# Reshaping a minibinder for limonene-1,2-epoxide hydrolase

On the surface of limonene-1,2-epoxide hydrolase from Hoyosella, two helical stretches and neighboring strands and loops form a patch rich in leucine, isoleucine, phenylalanine and alanine. An 81-residue minibinder covers it, mainly with its second and third helices. All structures and outcomes here are computed predictions, so real binding may differ.

Target sequence: MTETSQTTHLAQVTSSALAVPGDPFDVVREFVAALQEGDIEICLSHLHEDVVFHPAPLPPVHGKAAVARQLQLLRLLARRISIQTHNIAANGGVVLTERTHTIELGPIPVDFWTWGTFELVDGKIALWRERFDIAELSFAAARGIAQAATALQIESRRG

Starting binder: DDDIEDLFRRLRMSRRELERYFEDAYREFKREAGGRANRRLIEEFAKVFFDLFFFLAGIDDPDEIELFEELREEFLRRVLR

The two are predicted to dock like this:
């Protein structure tokens, strides 16, 4: 008998509103899934033309075309993206998420914890803000590279 | 040079701030890697650091990327001396 955070989240989602076209929770869930799969076309289908992507603490990026290029850059850099959603809650047209991303840059895994805010307009994501700590991310990158040193030595022995 | 100053201004981050993040992360990398931190691995550290920065800052213009690649080499020189 185990109560999980998924059970709590389901209760919150099912109690918020009837499922309708463009339901903010479903839109964000689908967007995050597409981001993990590297399916840029599906990601873009959920974005408002005037979307703002705000990777706080860095300044926002404006417009669907600019965000599309940033997603293409991510896909080029990342061999794999894995997203663990810890918590998700919807309040009207706003969806709040707590996630951990693992981005594999070649053999180097970089984990970062982020708090995402999504605001929807007409069923499309108009604001995508990620809050993360630059120092924490930098240290995660440093640790990922140090760990990869062992994997690089193993790969060298097999060559 | 006016281009890289404009870029930092747009990012609301100074060159010194980025250098400090790089240096702090480098110290953590060295601590974790220990004796395995050879030149090749240090160069990979710098590449990953800047690749993540490009992604998060939305830097995809080839001219802007080139400016930051020059900066990466400068930061590398400082930690490799």
């Amino acid at each position: 008998m185990t109560e999980t955070s998924q059970t709590t989240h389901l209760a919150q989602v099912t109690s918020s509103a009837l499922a309708v076209p463009g339901d903010p929770f479903d839109v964000v869930r689908e967007f995050v899934a597409a981001l993990q799969e590297g399916d840029i076309e599906i990601c873009l289908s959920h974005l408002h033309e005037d979307v703002v992507f705000h990777p706080a603490p860095l300044p926002p990026v404006h417009g669907k075309a600019a965000v599309a290029r940033q997603l293409q850059l991510l896909r080029l850099l990342a061999r794999r993206i894995s997203i663990q959603t810890h918590n998700i809650a919807a309040n009207g047209g706003v969806v709040l998420t707590e996630r951990t991303h693992t981005i594999e840059l070649g053999p180097i895994p970089v984990d970062f914890w982020t708090w995402g805010t999504f605001e929807l307009v007409d069923g499309k994501i108009a604001l995508w803000r990620e809050r993360f700590d630059i120092a924490e991310l930098s240290f995660a990158a440093a640790r990922g590279i140090a760990q990869a040193a062992t994997a690089l030595q193993i790969e060298s022995r097999r060559g | 040079d006016d281009d890289i100053e404009d870029l930092f201004r747009r990012l609301r981050m100074s060159r010194r701030e980025l250098e400090r993040y790089f240096e702090d992360a480098y110290r953590e990398f060295k601590r974790e890697a220990g004796g395995r931190a050879n030149r090749r691995l240090i160069e990979e550290f710098a590449k990953v650091f800047f690749d993540l920065f490009f992604f998060l800052a939305g830097i995809d213009d080839p001219d802007e990327i080139e400016l930051f690649e020059e900066l990466r080499e400068e930061f590398l020189r400082r930690v490799l001396r």

Each mutant carries one or more swaps in the binder and is compared with the reference, the best design so far.

## What does L56F do on the third helix?

The binder's L56 rests against the target's F132 and L137 and makes a backbone hydrogen bond to Q70. Swapping it for phenylalanine is predicted to improve binding, and the mutant becomes the reference.

The ring keeps both nonpolar partners and adds the target's F112, though the hydrogen bond is absent from this model. A larger aromatic side chain probably fills this phenylalanine-lined spot more completely.

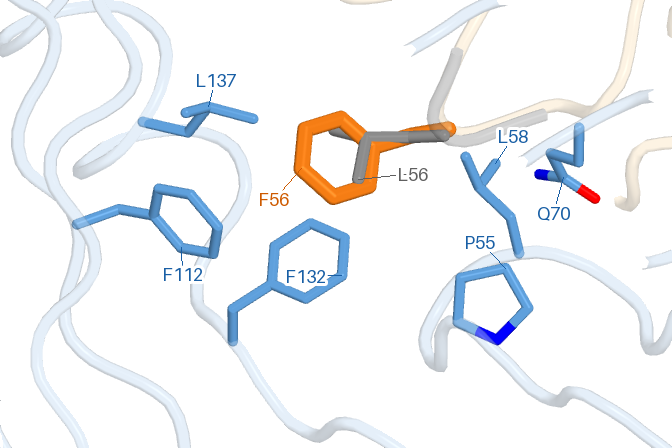
L56F among target residues P55, L58, Q70, F112, F132 and L137, with the old side chain gray, the new one orange and the target's residues blue. These views use one predicted model apiece and draw its polar contacts as dashes; some don't hold up in repeat predictions, and the text doesn't count them.

## How do E32I and F55I fare together?

On helix 2, E32 touches the target's R143 and A146. On helix 3, F55 lies against the target's Q70 and L74, with a backbone hydrogen bond to Q70. The modelled interface improves greatly, and both swaps are kept.

I32 has the same partners as before. I55 retains the hydrogen bond but now nestles between the target's L74 and L77, while binder residues V48, L52 and F56 gain contacts with I108, L137 and I103, respectively. Helix 3 may be settling more snugly, although this mutant cannot separate the two swaps.

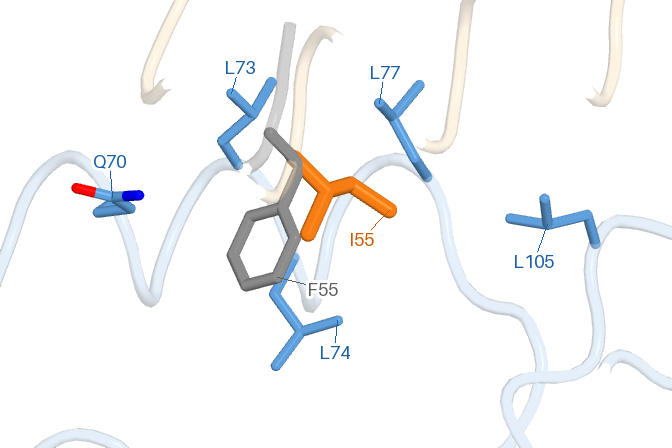
F55I beside target residues Q70, L73, L74, L77 and L105.

## What comes of A33M, D51E and D60V?

A33 on helix 2 meets the target's A146, and D51 on helix 3 meets its L77. The loop residue D60 forms a salt bridge with the target's R69 and touches L73. Together, the swaps are predicted to improve binding, so all three carry forward.

M33 extends to the target's A149, E51 stays on L77, and V60 gives up the salt bridge while lying against R69 and L73. Added nonpolar contact may outweigh the lost charge pair, but no single swap can take the credit.

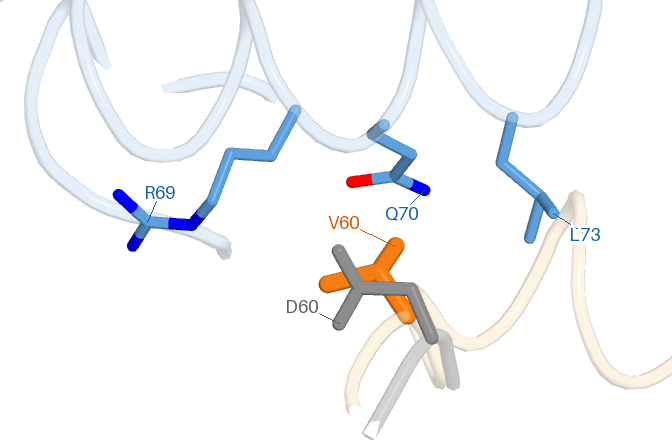
D60V with the target's R69, Q70 and L73.

## Do V48T and E51K change the fit?

Both sit on helix 3, where V48 contacts the target's I108 and A141 and E51 contacts L77. Predicted binding is about the same, and the reference stays.

T48 keeps only A141, and the binder's M33 loses the target's A149. K51 still reaches L77 despite the reversed charge, suggesting that this contact relies on the side chain's carbon stem more than its tip.

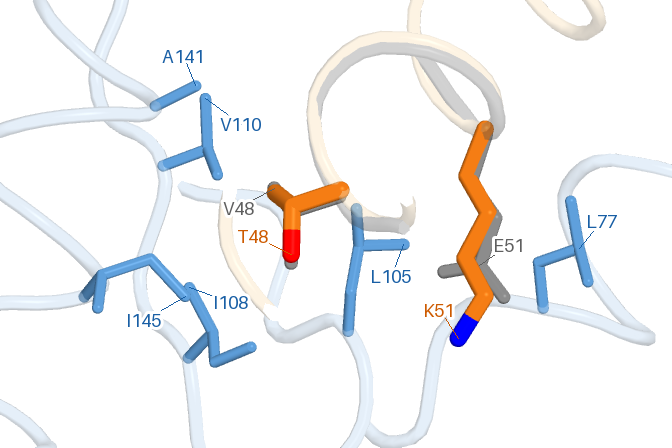
V48T and E51K near target residues L77, I108 and A141.

## What happens with D24L?

D24, on helix 2, lies against the target's F139. With leucine there, the modelled interface deteriorates, and the swap is dropped.

L24 only grazes F139, and the binder's A25 and F45 lose their contacts with F139 and A141, respectively. Leucine looks like a natural partner for an aromatic ring, but this position may be exposed enough to prefer a polar, acidic side chain.

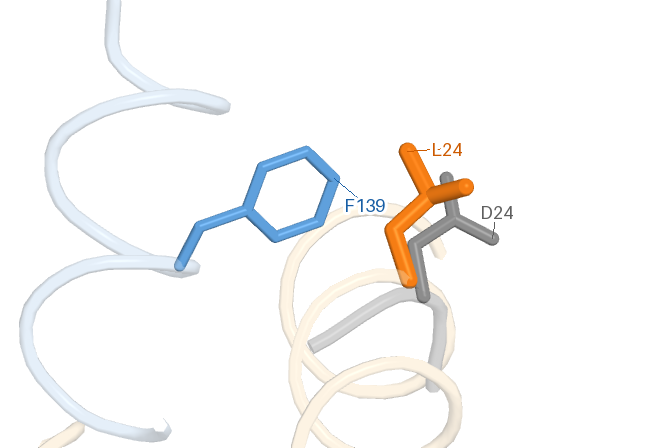
D24L next to the target's F139.

## What does I55F do on its own?

This swap restores the starting residue where I55 touches the target's L74 and L77. It is predicted to impair binding, so isoleucine stays.

The backbone hydrogen bond to the target's Q70 survives, but the ring leans on Q70 and L74 and leaves L77. The binder's F56 also loses I103, and its M33 loses A149. In this reference, the compact isoleucine seems to let other side chains seat better.

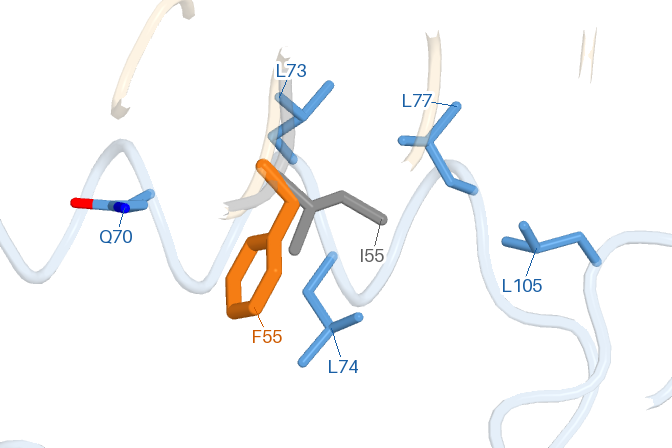
I55F with target residues Q70, L73, L74, L77 and L105.

## How does the interface respond to F45E?

F45 projects from helix 3 onto the target's A141 and A142. Glutamate in its place is predicted to impair binding severely, and the mutant is set aside.

The binder can no longer be placed reliably on the target, so there are no new contacts to read. A likely cause is the cost of burying a charge against alanines, whose methyl groups offer nothing to compensate it.

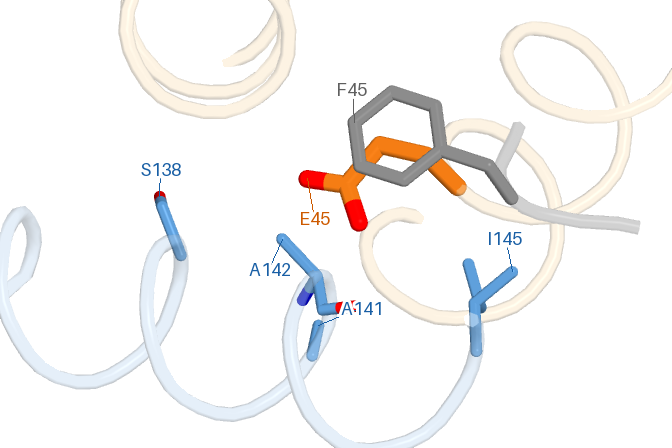
The site of F45E, with the target's S138, A141, A142 and I145.

## Does E51N make a difference?

The binder's E51 touches the target's L77, and asparagine makes it shorter and neutral. The modelled interface is essentially unchanged, leaving the reference in place.

N51 still meets L77. As with lysine earlier, the result suggests that a negative charge is dispensable here.

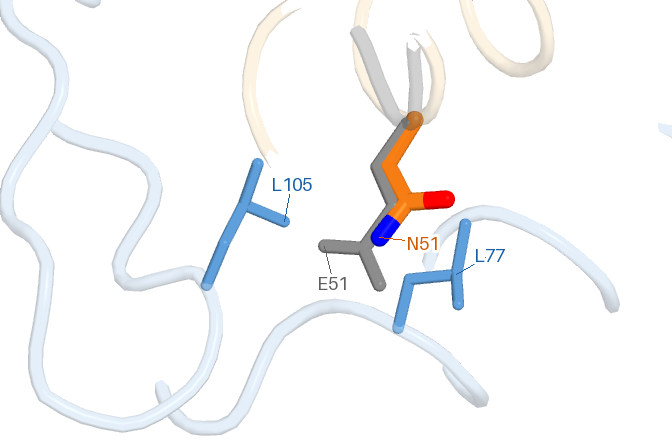
E51N beside the target's L77 and L105.

## What follows from R36Q, F49Y and L52Y?

The loop residue R36 makes a backbone hydrogen bond to the target's Q153. On helix 3, F49 touches the target's S138, and L52 sits among L105, V110, L137 and A141. The modelled interface deteriorates sharply, and none of the swaps is kept.

Q36 merely brushes the target's Q153 and R157. Y49 gains a hydrogen bond to S138, and Y52 gains one to the backbone of I103 but loses L137 and A141. Tyrosine may be too bulky and polar for the leucine's niche, though any of the swaps could contribute. New hydrogen bonds do not guarantee a better design.

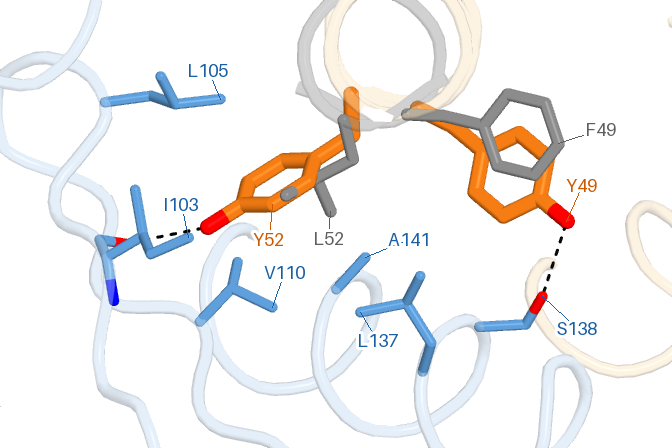
L52Y and F49Y among target residues I103, L105, V110, L137, S138 and A141.

## Where do E28I and L41W lead?

E28 on helix 2 contacts the target's F139, while L41 on helix 3 contacts its I145 and A149. The pair is predicted to impair binding and is not carried forward.

Both new residues reach further, I28 to the target's S138 and W41 to its A148 and L152. Yet the binder's R12, Y21 and D24 lose P59, A135 and F139, respectively. Extra bulk at one end of the interface may lift the other.

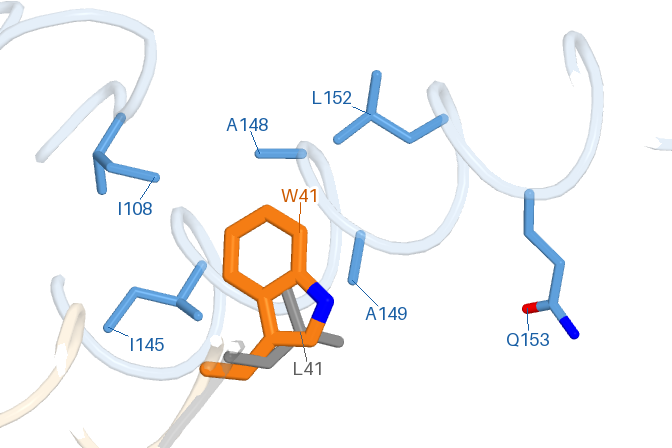
L41W with target residues I145, A148, A149 and L152.

## Does E51D matter?

This swap shortens the binder's E51, the neighbor of the target's L77, back to aspartate. Predicted binding holds steady, and the reference keeps glutamate.

D51 maintains the L77 contact, although the binder's M33 loses A149. The earlier gain from three swaps therefore probably owes more to A33M, D60V or both than to D51E.

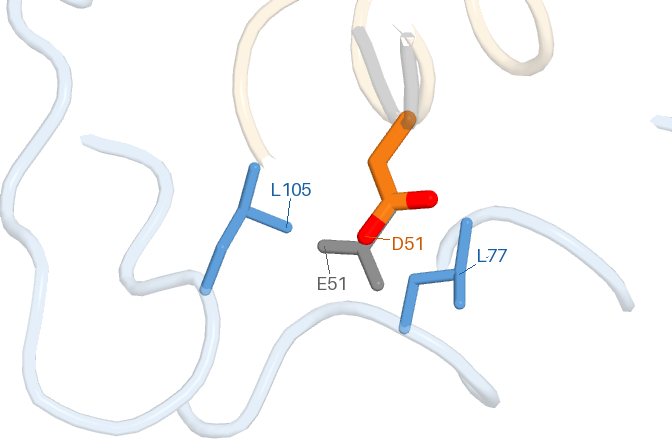
E51D near the target's L77 and L105.

## What is the effect of I32T and L52V?

The binder's I32 lies against the target's R143 and A146, and its L52 against L105, V110, L137 and A141. With both side chains trimmed, the modelled interface deteriorates, so the reference stands.

T32 keeps only A146, and V52 only V110 and L137. Along helix 3, L41, F45 and F56 also shed contacts. The smaller residues probably leave space unfilled, though their separate effects are unknown.

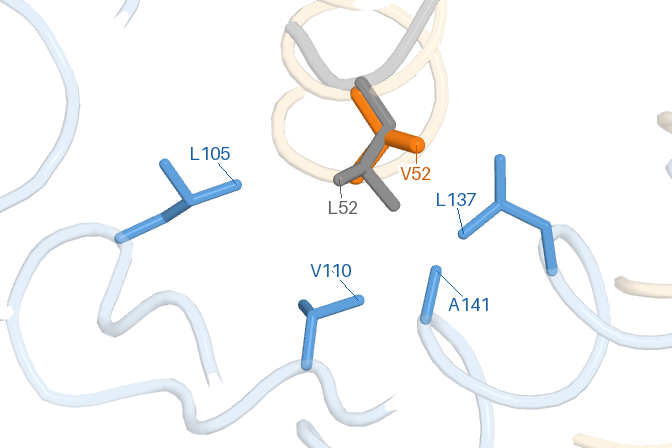
L52V among the target's L105, V110, L137 and A141.

## How do R10A, F56Y and V60A play out?

R10 on helix 1 scarcely reaches the target's P59. F56 sits among the target's I103, F112, F132 and L137, with a backbone hydrogen bond to Q70 in this reference, and V60 touches R69 and L73. These swaps are predicted to impair binding greatly and are discarded.

A10 remains marginal, A60 loses R69, and Y56 keeps its nonpolar neighbors but lacks the hydrogen bond. Burying a hydroxyl in that oily cluster is a plausible cost, though it is not tested alone.

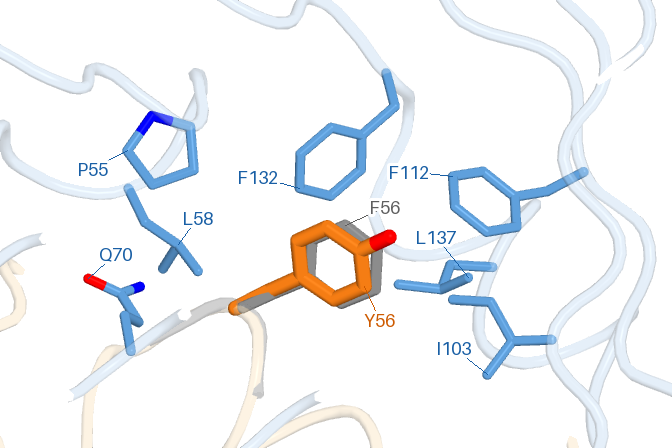
F56Y with target residues Q70, I103, F112, F132 and L137.

## What does F29L do on the second helix?

The binder's F29 faces the target's A142 and I145. With leucine, the modelled interface improves, and this mutant becomes the reference.

L29 keeps both partners, while E44 and F45 on helix 3 gain contact with the target's I145. Removing the rigid ring may let the two binder helices close more tightly around that isoleucine.

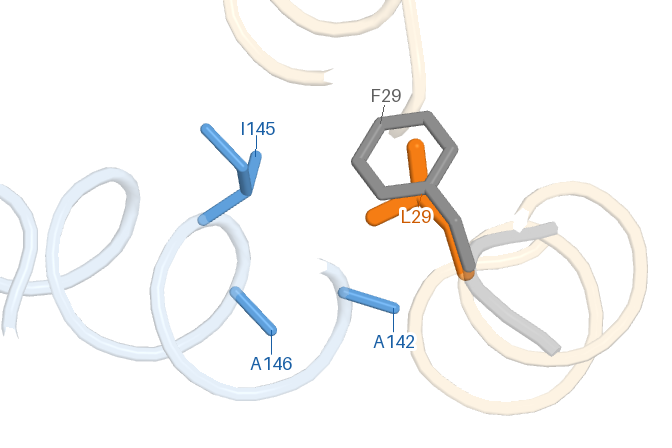
F29L facing the target's A142, I145 and A146.

## What happens when M13I accompanies I55F?

M13, in a binder loop, skims the target's L58 and I134, while I55 rests on L74 and L77. Predicted binding shows little change, and neither swap is adopted.

I13 makes no consistent contact, and F55 again trades L77 for contact with Q70. This time the binder's F56 keeps I103. Either M13I or the newly present L29 could make the ring easier to accommodate, but the contacts do not settle which.

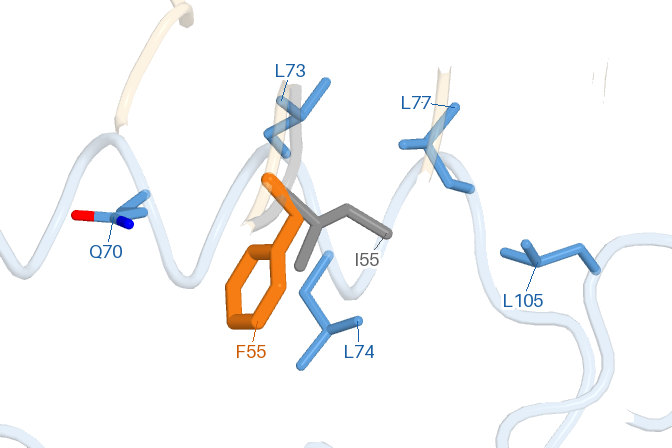
I55F alongside the target's Q70, L73, L74, L77 and L105.

## What about M13I, F54I and I55F?

The same two swaps now come with a change at F54, a helix 3 residue that only brushes the target's L73. The modelled interface is on a par with the reference, which is retained.

I13 and F55 behave as before, and I54 stays at the fringe of L73. The binder's F53 gains the target's L58, while its E44 loses I145. Position 54 appears to contribute little directly.

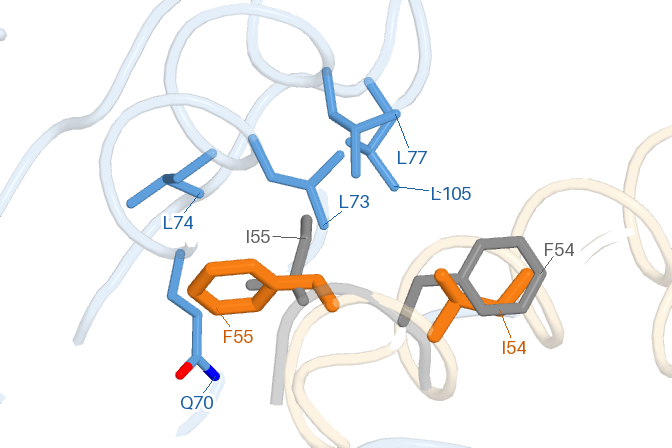
I55F and F54I near target residues Q70, L73, L74 and L77.

## How do F45Q and F54M compare with the reference?

The binder's F45 now covers the target's A141, A142 and I145, while F54 hardly meets L73. This combination is predicted to impair binding and is left behind.

M54 remains peripheral, but Q45 keeps only I145, and D24, L29 and I32 on helix 2 all lose contacts. Together with F45E, this points to a need for a nonpolar side chain over the target's alanines.

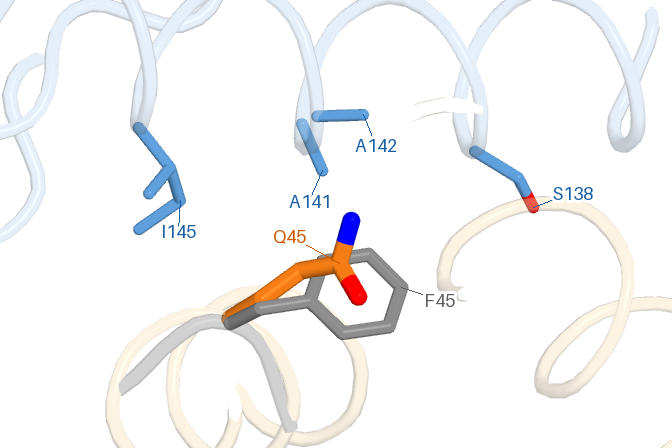
F45Q with the target's S138, A141, A142 and I145.

## Does D24E shift the balance?

The binder's D24 touches the target's F139, and glutamate lengthens it while preserving the charge. Predicted binding stays about level, so aspartate remains.

E24 keeps the F139 contact. Set beside the leucine result, this suggests that polarity or charge matters more here than exact length.

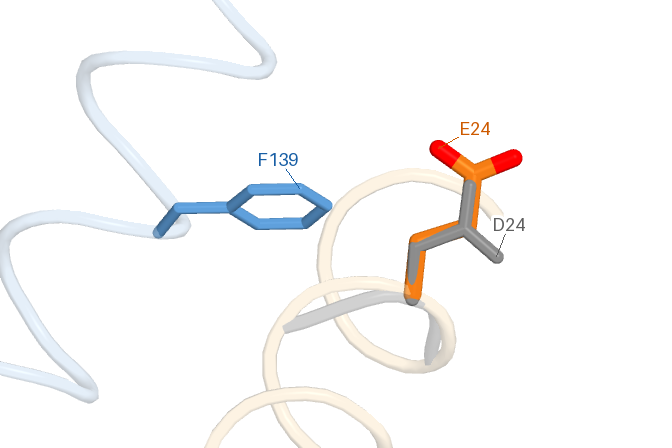
D24E beside the target's F139.

## What does this target want from a binder?

The best design overall carries F29L, E32I, A33M, D51E, F55I, L56F and D60V. It is predicted to bind far better than the start, and its interface is modelled with confidence.

Final binder: DDDIEDLFRRLRMSRRELERYFEDAYRELKRIMGGRANRRLIEEFAKVFFELFFIFAGIVDPDEIELFEELREEFLRRVLR

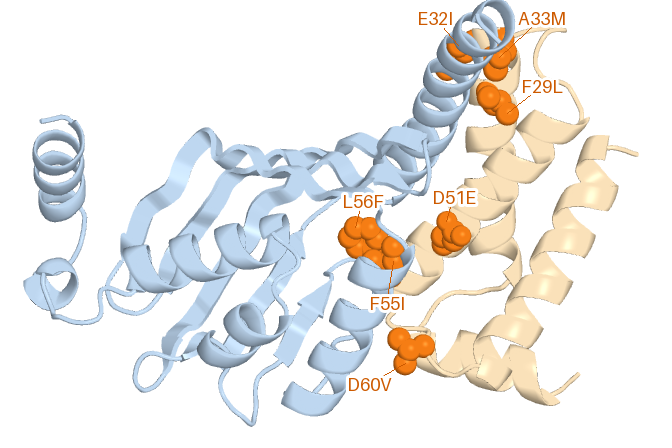
The whole final complex, with the target pale blue, the binder pale orange and the side chains that differ from the start as orange spheres.

The predictions favor a closely fitted nonpolar face on binder helix 3. F45 covers the target's A141, A142 and I145, a medium-sized L52 fits against L105, V110 and L137, and F56 fills the cluster of I103, F112, F132 and L137. Isoleucine at binder position 55 suits the target's L74 and L77, though its advantage over phenylalanine depends on the rest of the sequence.

On helix 2, they favor leucine over phenylalanine at 29 and an acidic residue over leucine at 24. Nonpolar I32 and M33, and V60 in the loop, also appear suitable, although each arrives alongside other swaps. Binder position 51 accepts acidic, neutral or basic polar residues.

The changes to avoid, on these predictions, are charged or polar residues at binder position 45 and, less certainly because they come in combinations, tyrosine at 52 or 56, valine at 52 and tryptophan at 41. Across this patch, matching the size and nonpolar character of each site appears to count for more than adding bulk or hydrogen bonds.